# Designing a minibinder against a Paenibacillus Dabb family protein

The target is a Dabb family protein from Paenibacillus.

Target sequence: MYEHIVLLKFKEHNGTVLNHEDALKTVNSFKTSIPGIVALSAGINVSEETENTHGYSLALRVTFEDQQACRDYVQHPLHQQLLQNIGPWVEGVVVADYSFN

Starting binder sequence: MLFPIYEEEMSEEEFERLIELMRRMMPEAFREAERYAKRFNAYVFSDEGNSFVVTYNKRFKRLNVFADDNYYDYIRRVVKEALRMM

The two are predicted to dock like this:
């Protein structure tokens, strides 16, 4: 299996803030709409380790069948459309991928 | 932003029939939407504030439909009408 972990940090855009709940609603639907996903969870960062969050407010974890499924996900039109939708508000992205059994 | 607006369990044959009906109802949009059909089993239309995505997942036998805020009511109506015609 292949694990894909993403942390997102956001900024204002044109005086507005991204509605995190709307983005989460769309991301949560990817489990059944994008092939090759074994498990998915996403949420707002509620860590009490505030000195270690560095302003990253949204976390996503996607478990794929294999690395090729993750490559296909990156190119999938739902994923690309989400990136276009949220892109103006994104200030930072941290990604960690690893394989496991 | 695209939001999930409809989902249903169905066969691949039913999905193909649904796409055929939706194409008849929105021919210009679906002419452009076939770009991703073969590779991703997905039909994608995007034109500044008028976006939708229709996907089929073979593993879950699941139709998923997504639409922009501005397109939500219209696409949802098109999907329901096409389903009634099946």
């Amino acid at each position: 299996m292949y694990e894909h972990i993403v942390l997102l940090k956001f900024k204002e855009h044109n005086g507005t803030v991204l509605n995190h709940e709307d983005a989460l609603k769309t991301v949560n639907s990817f489990k059944t709409s994008i092939p090759g996903i074994v498990a998915l969870s996403a949420g707002i960062n509620v860590s009490e380790e505030t000195e270690n969050t560095h302003g990253y407010s949204l976390a996503l974890r996607v478990t794929f069948e294999d690395q090729q499924a993750c490559r296909d996900y990156v190119q999938h039109p739902l994923h690309q459309q989400l990136l276009q939708n949220i892109g103006p508000w994104v200030e930072g992205v941290v990604v960690a991928d690893y394989s496991f059994n | 932003m695209l939001f999930p607006i409809y989902e249903e369990e169905m066969s691949e044959e039913e999905f193909e029939r649904l796409i055929e009906l939706m194409r008849r109802m929105m021919p210009e949009a679906f002419r452009e939407a076939e770009r991703y059909a073969k590779r991703f089993n997905a039909y994608v239309f995007s034109d500044e504030g008028n976006s939708f995505v229709v996907t089929y997942n073979k593993r879950f036998k699941r139709l998923n439909v997504f639409a922009d805020d501005n397109y939500y009511d219209y696409i949802r109506r098109v999907v329901k009408e096409a389903l009634r015609m099946m």

All structures and binding outcomes here are computed predictions, with no experiments behind them.

## Round 1: F66H

Relative to the starting design, F66H strengthened the predicted association with the target. On the binder's fourth strand, Phe66 had packed against target Ser29, Ser33 and Leu78. Histidine kept the Leu78 contact and hydrogen-bonded to Ser29, although binder Leu2 lost its backbone bond to target Asn85. A small polar ring probably suits a site that mixes hydroxyl groups with a hydrophobic side chain. This variant became the current lead.

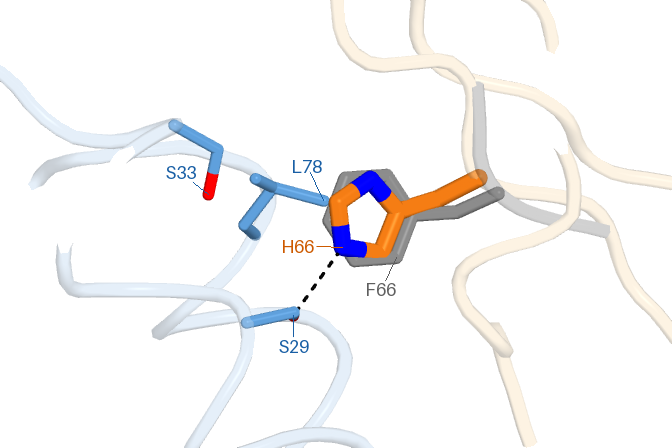
F66H beside target Ser29, Ser33 and Leu78, with the old side chain in gray, the new one in orange and target residues in blue. The close-ups each come from a single predicted structure, whose polar contacts are dashed; only those that persist from model to model count as bonds in the text.

## Round 2: V53W

Carrying V53W, the binder formed a far weaker predicted interaction than the current lead. Val53, on the third strand, had rested against target Leu78. Tryptophan reached Pro77 as well, but binder Val44 lost its own contact with that proline. The large ring may have displaced existing packing, and the mutation was dropped.

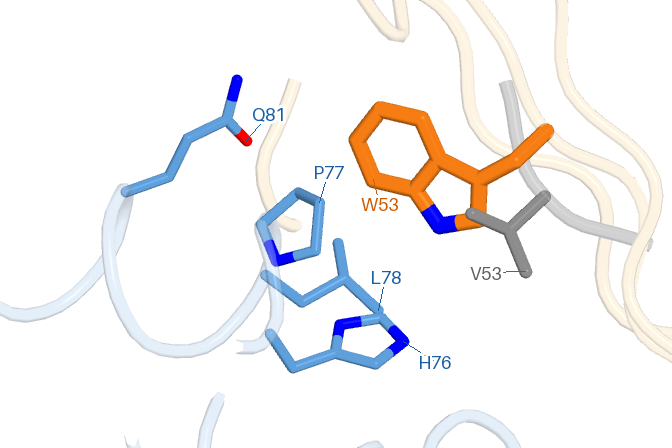
V53W near target Pro77 and Leu78, with the old binder laid onto the new pose.

## Round 3: A42L

Engineered into the current lead, A42L greatly loosened modelled binding. Ala42, on the second strand, had only grazed target His76 and Pro77, and leucine made no stable target contact. The contacts do not explain so large a loss, though leucine might crowd the binder's own fold. Alanine stayed.

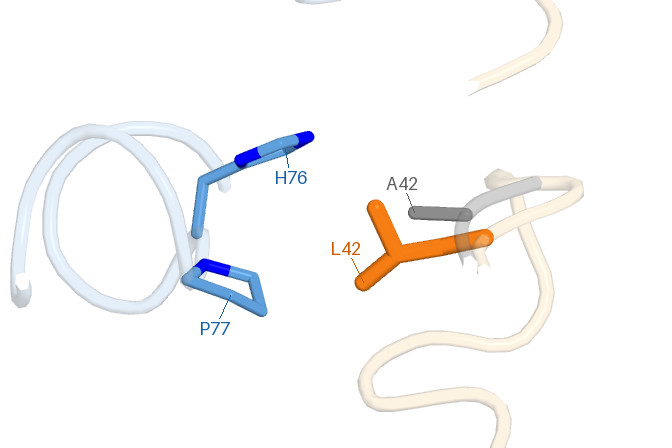
A42L with target His76 and Pro77.

## Round 4: R59Q

Compared with the current lead, R59Q left the predicted association essentially unchanged. Binder Arg59, in a loop, had formed a salt bridge with target Glu65, which neutral glutamine only brushed. Binder Arg62 meanwhile gained packing on target Thr32. Either the salt bridge contributed little or the new contact offset its loss. The lead kept arginine.

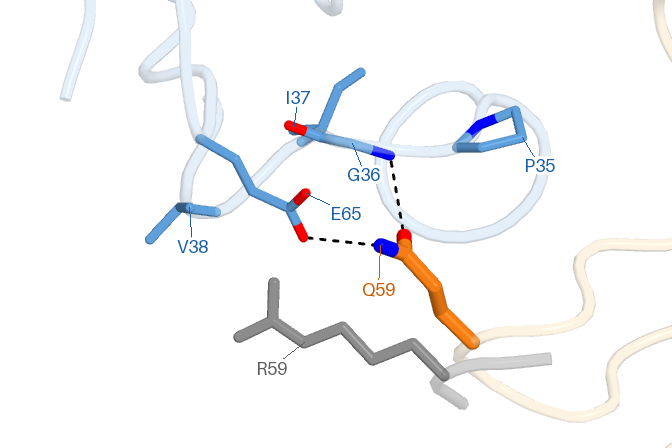
R59Q near target Val38 and Glu65.

## Round 5: H66W

With H66W, the binder was predicted to interact far more weakly than the current lead. Tryptophan packed against target Thr26, Ser29, Phe30, Ser33 and Leu78, and hydrogen-bonded to Ser33 instead of Ser29. Elsewhere, the backbone bond from binder Leu2 to target Thr26 disappeared, as did binder Pro4's packing on target Lys25. The bulkier ring plausibly disturbed the surrounding fit despite touching more of the target, so histidine remained.

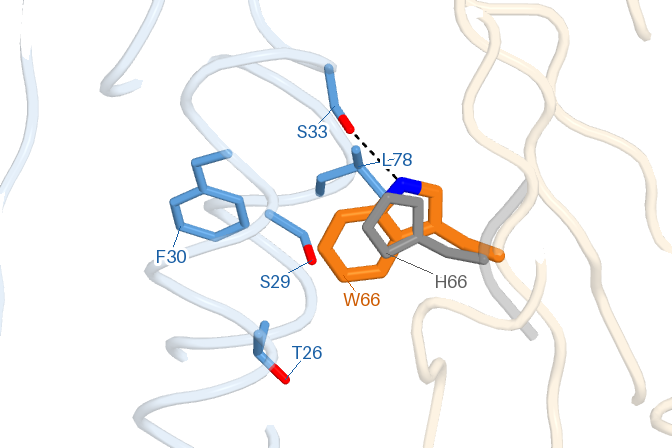
H66W among target Thr26, Ser29, Phe30, Ser33 and Leu78.

## Round 6: L2H

Introduced into the current lead, L2H sharply loosened predicted binding. Leu2, in the binder's N-terminal loop, had packed on target Gln81 and made a backbone hydrogen bond to Thr26. Histidine kept both and added a hydrogen bond to Gln81. However, binder His66 lost its bond to target Ser29, and binder Phe60 left target Thr32. Those distant losses may have outweighed the local gain, and the mutation was discarded.

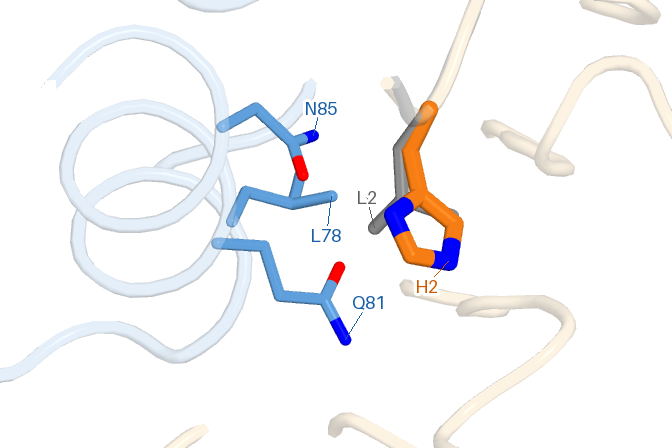
L2H with target Leu78, Gln81 and Asn85.

## Round 7: F40K

Relative to the current lead, F40K weakened the computed association. Phe40, on the binder's second helix, had lain across target Asp72, Gln75, His76 and Pro77. Lysine exchanged all that packing for a salt bridge with Asp72. A charge pair on a flexible chain apparently could not replace the broad face of a ring, so phenylalanine stayed.

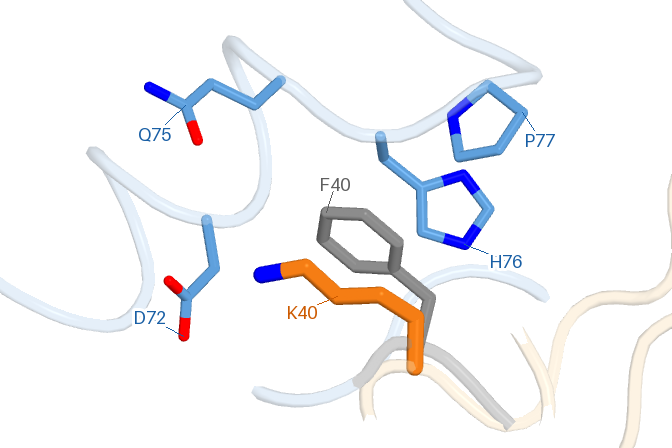
F40K against target Asp72, Gln75, His76 and Pro77.

## Round 8: T55W

The T55W variant was expected to bind far more weakly than the current lead. Thr55, on the third strand, had lightly touched target Ser33, His76 and Leu78. With tryptophan, no reliable bound arrangement emerged, leaving no new contacts to interpret. The gap may simply be too narrow for so large a ring. Threonine was retained.

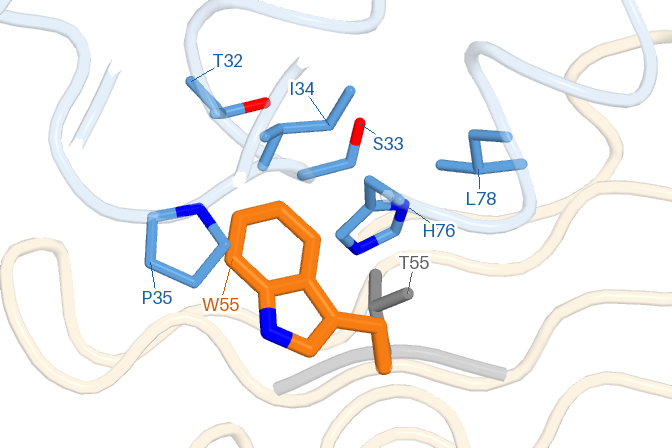
T55W near target Ser33, His76 and Leu78, with the variant laid onto the earlier design's pose.

## Round 9: H66E

Placed in the current lead, H66E severely loosened predicted binding. Histidine had bonded to target Ser29 and packed on Leu78, whereas the glutamate variant could not be positioned on the target with confidence. Glutamate can accept hydrogen bonds, but it lacks a ring, and burying its charge beside leucine would probably be costly. Histidine again stayed.

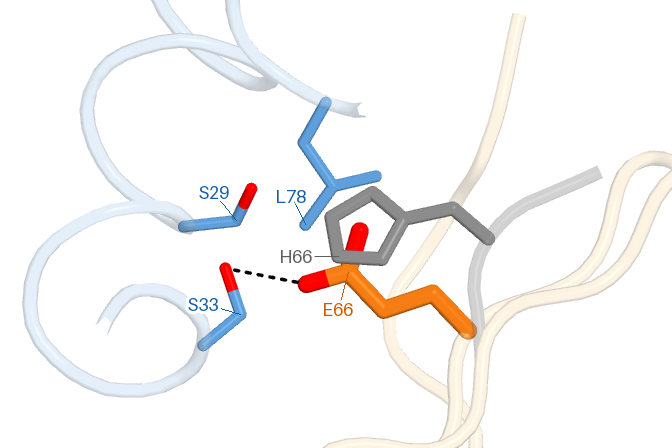
H66E with target Ser29, Ser33 and Leu78.

## Round 10: N50I

Against the current lead, N50I strengthened the modelled association. Binder Asn50, in a loop, had no lasting target contact, and isoleucine only skimmed target Pro77 and Gln81. Elsewhere, binder Thr55 gained packing on target Ser33, binder Arg59 packed on target Glu65, and binder Asn57 moved its hydrogen bond from the target backbone at Thr32 to Ile34. The light local contact hardly explains the gain, which may reflect a subtle reseating of the binder. N50I was carried forward.

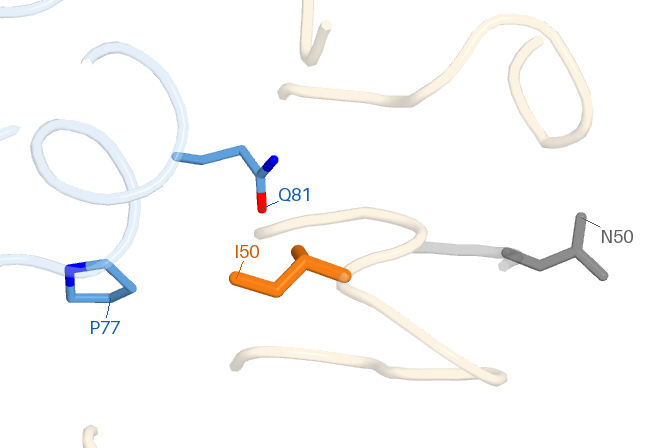
N50I near target Pro77 and Gln81, with the old binder laid onto the new pose.

## Round 11: L2Y

Carrying L2Y, the binder made a weaker predicted interaction than the current lead. Tyrosine preserved the Gln81 packing and the backbone bond to target Thr26, adding another to Asn85. Farther away, binder Phe60 and Arg62 lost their respective contacts with target Lys31 and Thr32, and binder Asn57 switched back from Ile34 to Thr32. As with histidine, a ring here seemed to gain locally at a cost elsewhere. Leucine was kept.

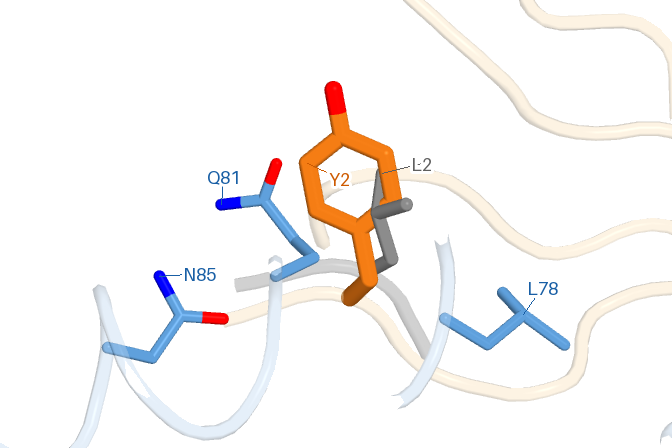
L2Y with target Leu78, Gln81 and Asn85.

## Round 12: D68Y

Engineered into the current lead, D68Y tightened predicted binding. Binder Asp68, in the loop after the fourth strand, had not engaged the target consistently. Tyrosine hydrogen-bonded to target Gln81 and Asn85, probably because its longer, rigid side chain brought a hydroxyl within reach. Binder Phe3 and Pro4 also gained packing on target Lys25 and Thr26, respectively, while binder Leu2's backbone bond moved from Thr26 to Asn85. D68Y joined the lead.

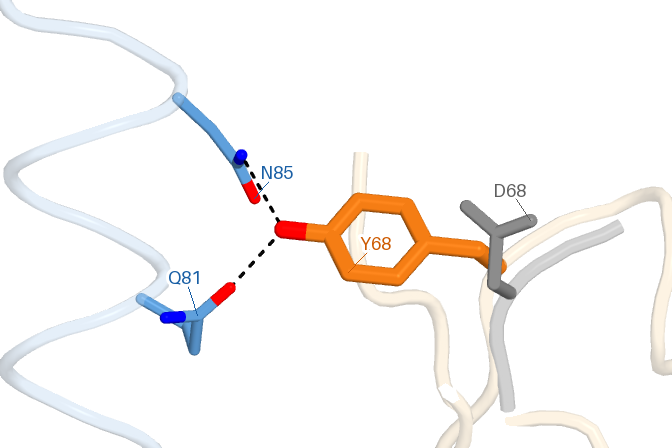
D68Y with target Gln81 and Asn85.

## Round 13: F40Q

Relative to the current lead, F40Q greatly weakened the predicted association. Glutamine packed only on target His76, giving up phenylalanine's contacts with Asp72, Gln75 and Pro77. Together with the lysine result, this suggests that the patch rewards broad ring packing despite its polar residues. Phe40 remained.

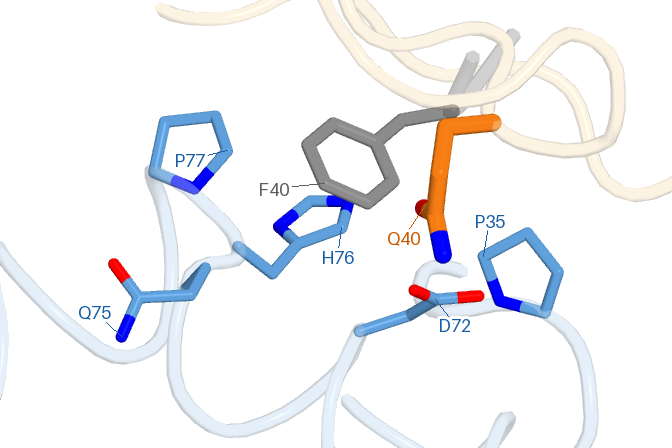
F40Q against target Asp72, Gln75, His76 and Pro77.

## Round 14: R59F

With R59F, the computed interaction was far weaker than that of the current lead. Phenylalanine replaced the salt bridge with packing on target Gly36, Val38 and Glu65. The binder shifted, and its Met1 left target Asp22, Ala23 and Asn85. Since glutamine had been tolerated, the likelier problem was the ring and the accompanying shift, rather than the missing charge. The mutation was set aside.

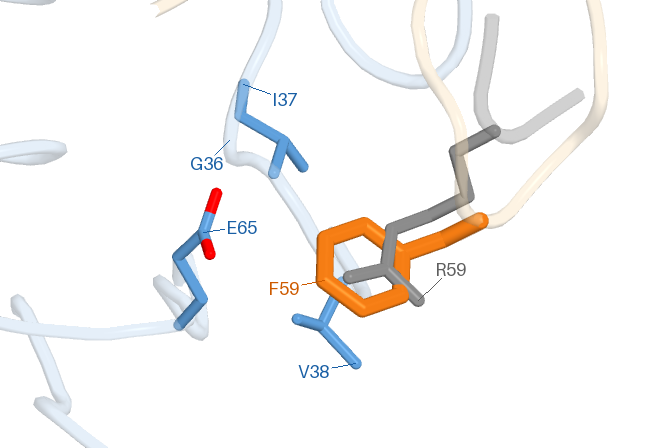
R59F near target Gly36, Val38 and Glu65.

## Round 15: N57I

Built into the current lead, N57I substantially loosened modelled binding. Asn57, on the third strand, had packed on target Thr32 and hydrogen-bonded to the Ile34 backbone. Isoleucine packed on Thr32, Ser33 and Ile34, but its side chain cannot hydrogen-bond, and binder Ile50 lost contact with target Gln81. This stretch of target backbone appears to need a polar partner, so asparagine stayed.

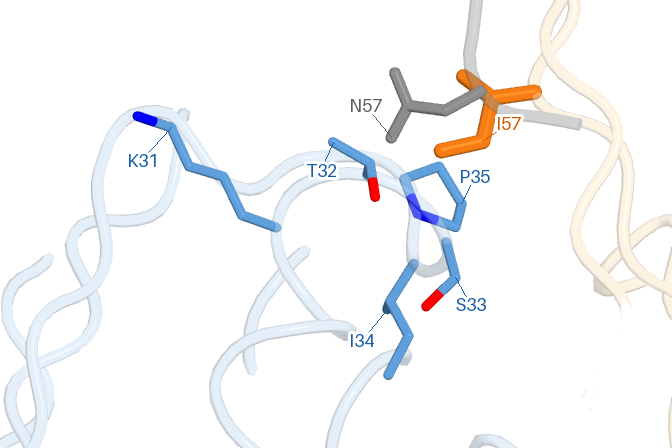
N57I beside target Thr32, Ser33 and Ile34.

## Round 16: L2G

Compared with the current lead, L2G markedly weakened the predicted association. Glycine lost the packing on target Gln81 and the backbone bond to Asn85, only grazing Thr26 and Asn85. Binder Ile50 also left Gln81. Removing the side chain probably both uncovered that surface and made the binder's N-terminus more flexible. Leucine was retained.

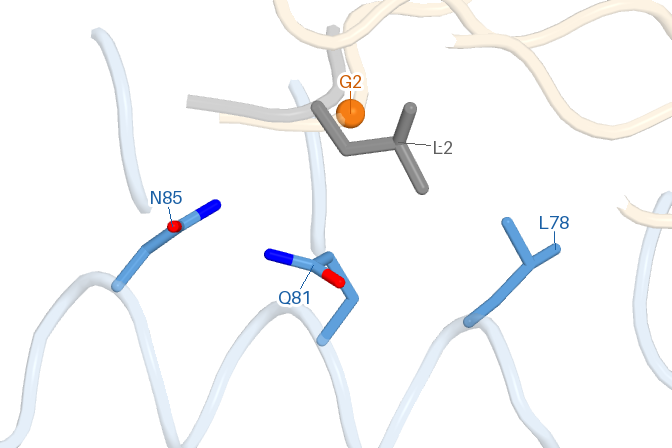
L2G with target Leu78, Gln81 and Asn85.

## Round 17: P4E

Bearing P4E, the binder formed a weaker predicted interaction than the current lead. Pro4, on the first strand, had packed against target Lys25, Thr26 and Ser29. Glutamate kept only the Ser29 contact and made no salt bridge with Lys25. Proline's compact, rigid ring seems better suited to this helix surface, and it was kept.

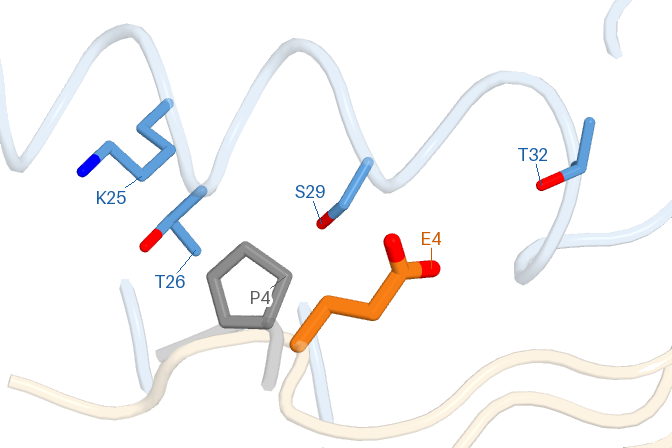
P4E beside target Lys25, Thr26 and Ser29.

## The final design

The best design, from round 12, carried F66H+N50I+D68Y. It had a confidently modelled interface and was predicted to bind far better than the starting design.

Final binder sequence: MLFPIYEEEMSEEEFERLIELMRRMMPEAFREAERYAKRFNAYVFSDEGISFVVTYNKRFKRLNVHAYDNYYDYIRRVVKEALRMM

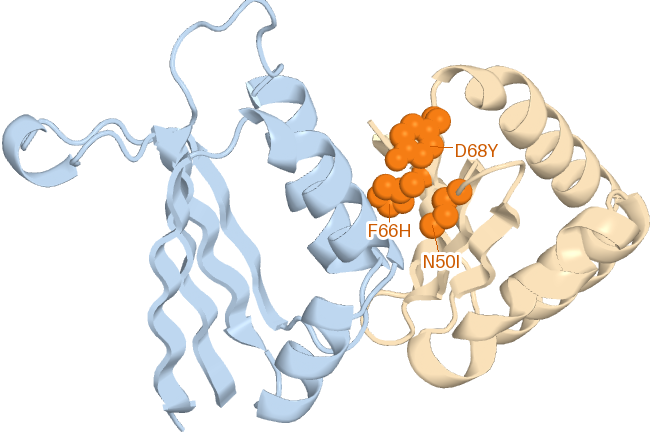
The whole final complex, with the target in pale blue, the binder in pale orange and side chains that differ from the start as orange spheres.

## What this target wants from a binder

Around target Asp72 to Leu78, the predictions favor an aromatic face at binder position 40 and small side chains at 42, 53 and 55. At binder position 66, they favor histidine, which can bond to target Ser29 while packing on Leu78. Near target Gln81 and Asn85, the preferred binder residues are leucine at 2, isoleucine at 50 and a hydrogen-bonding tyrosine at 68. Binder Pro4 suits the target helix at Lys25 to Ser29, and binder Asn57 supplies a polar partner for the target backbone at Thr32 to Ile34. Binder position 59 accepts arginine or glutamine.

The predictions argue against tryptophan at binder positions 53, 55 and 66, leucine at 42, glutamate at 4 or 66, phenylalanine at 59, isoleucine at 57, lysine or glutamine at 40, and rings or glycine at 2. They favor refining a polar contact or giving an unused loop position some reach, provided the rest of the interface stays seated.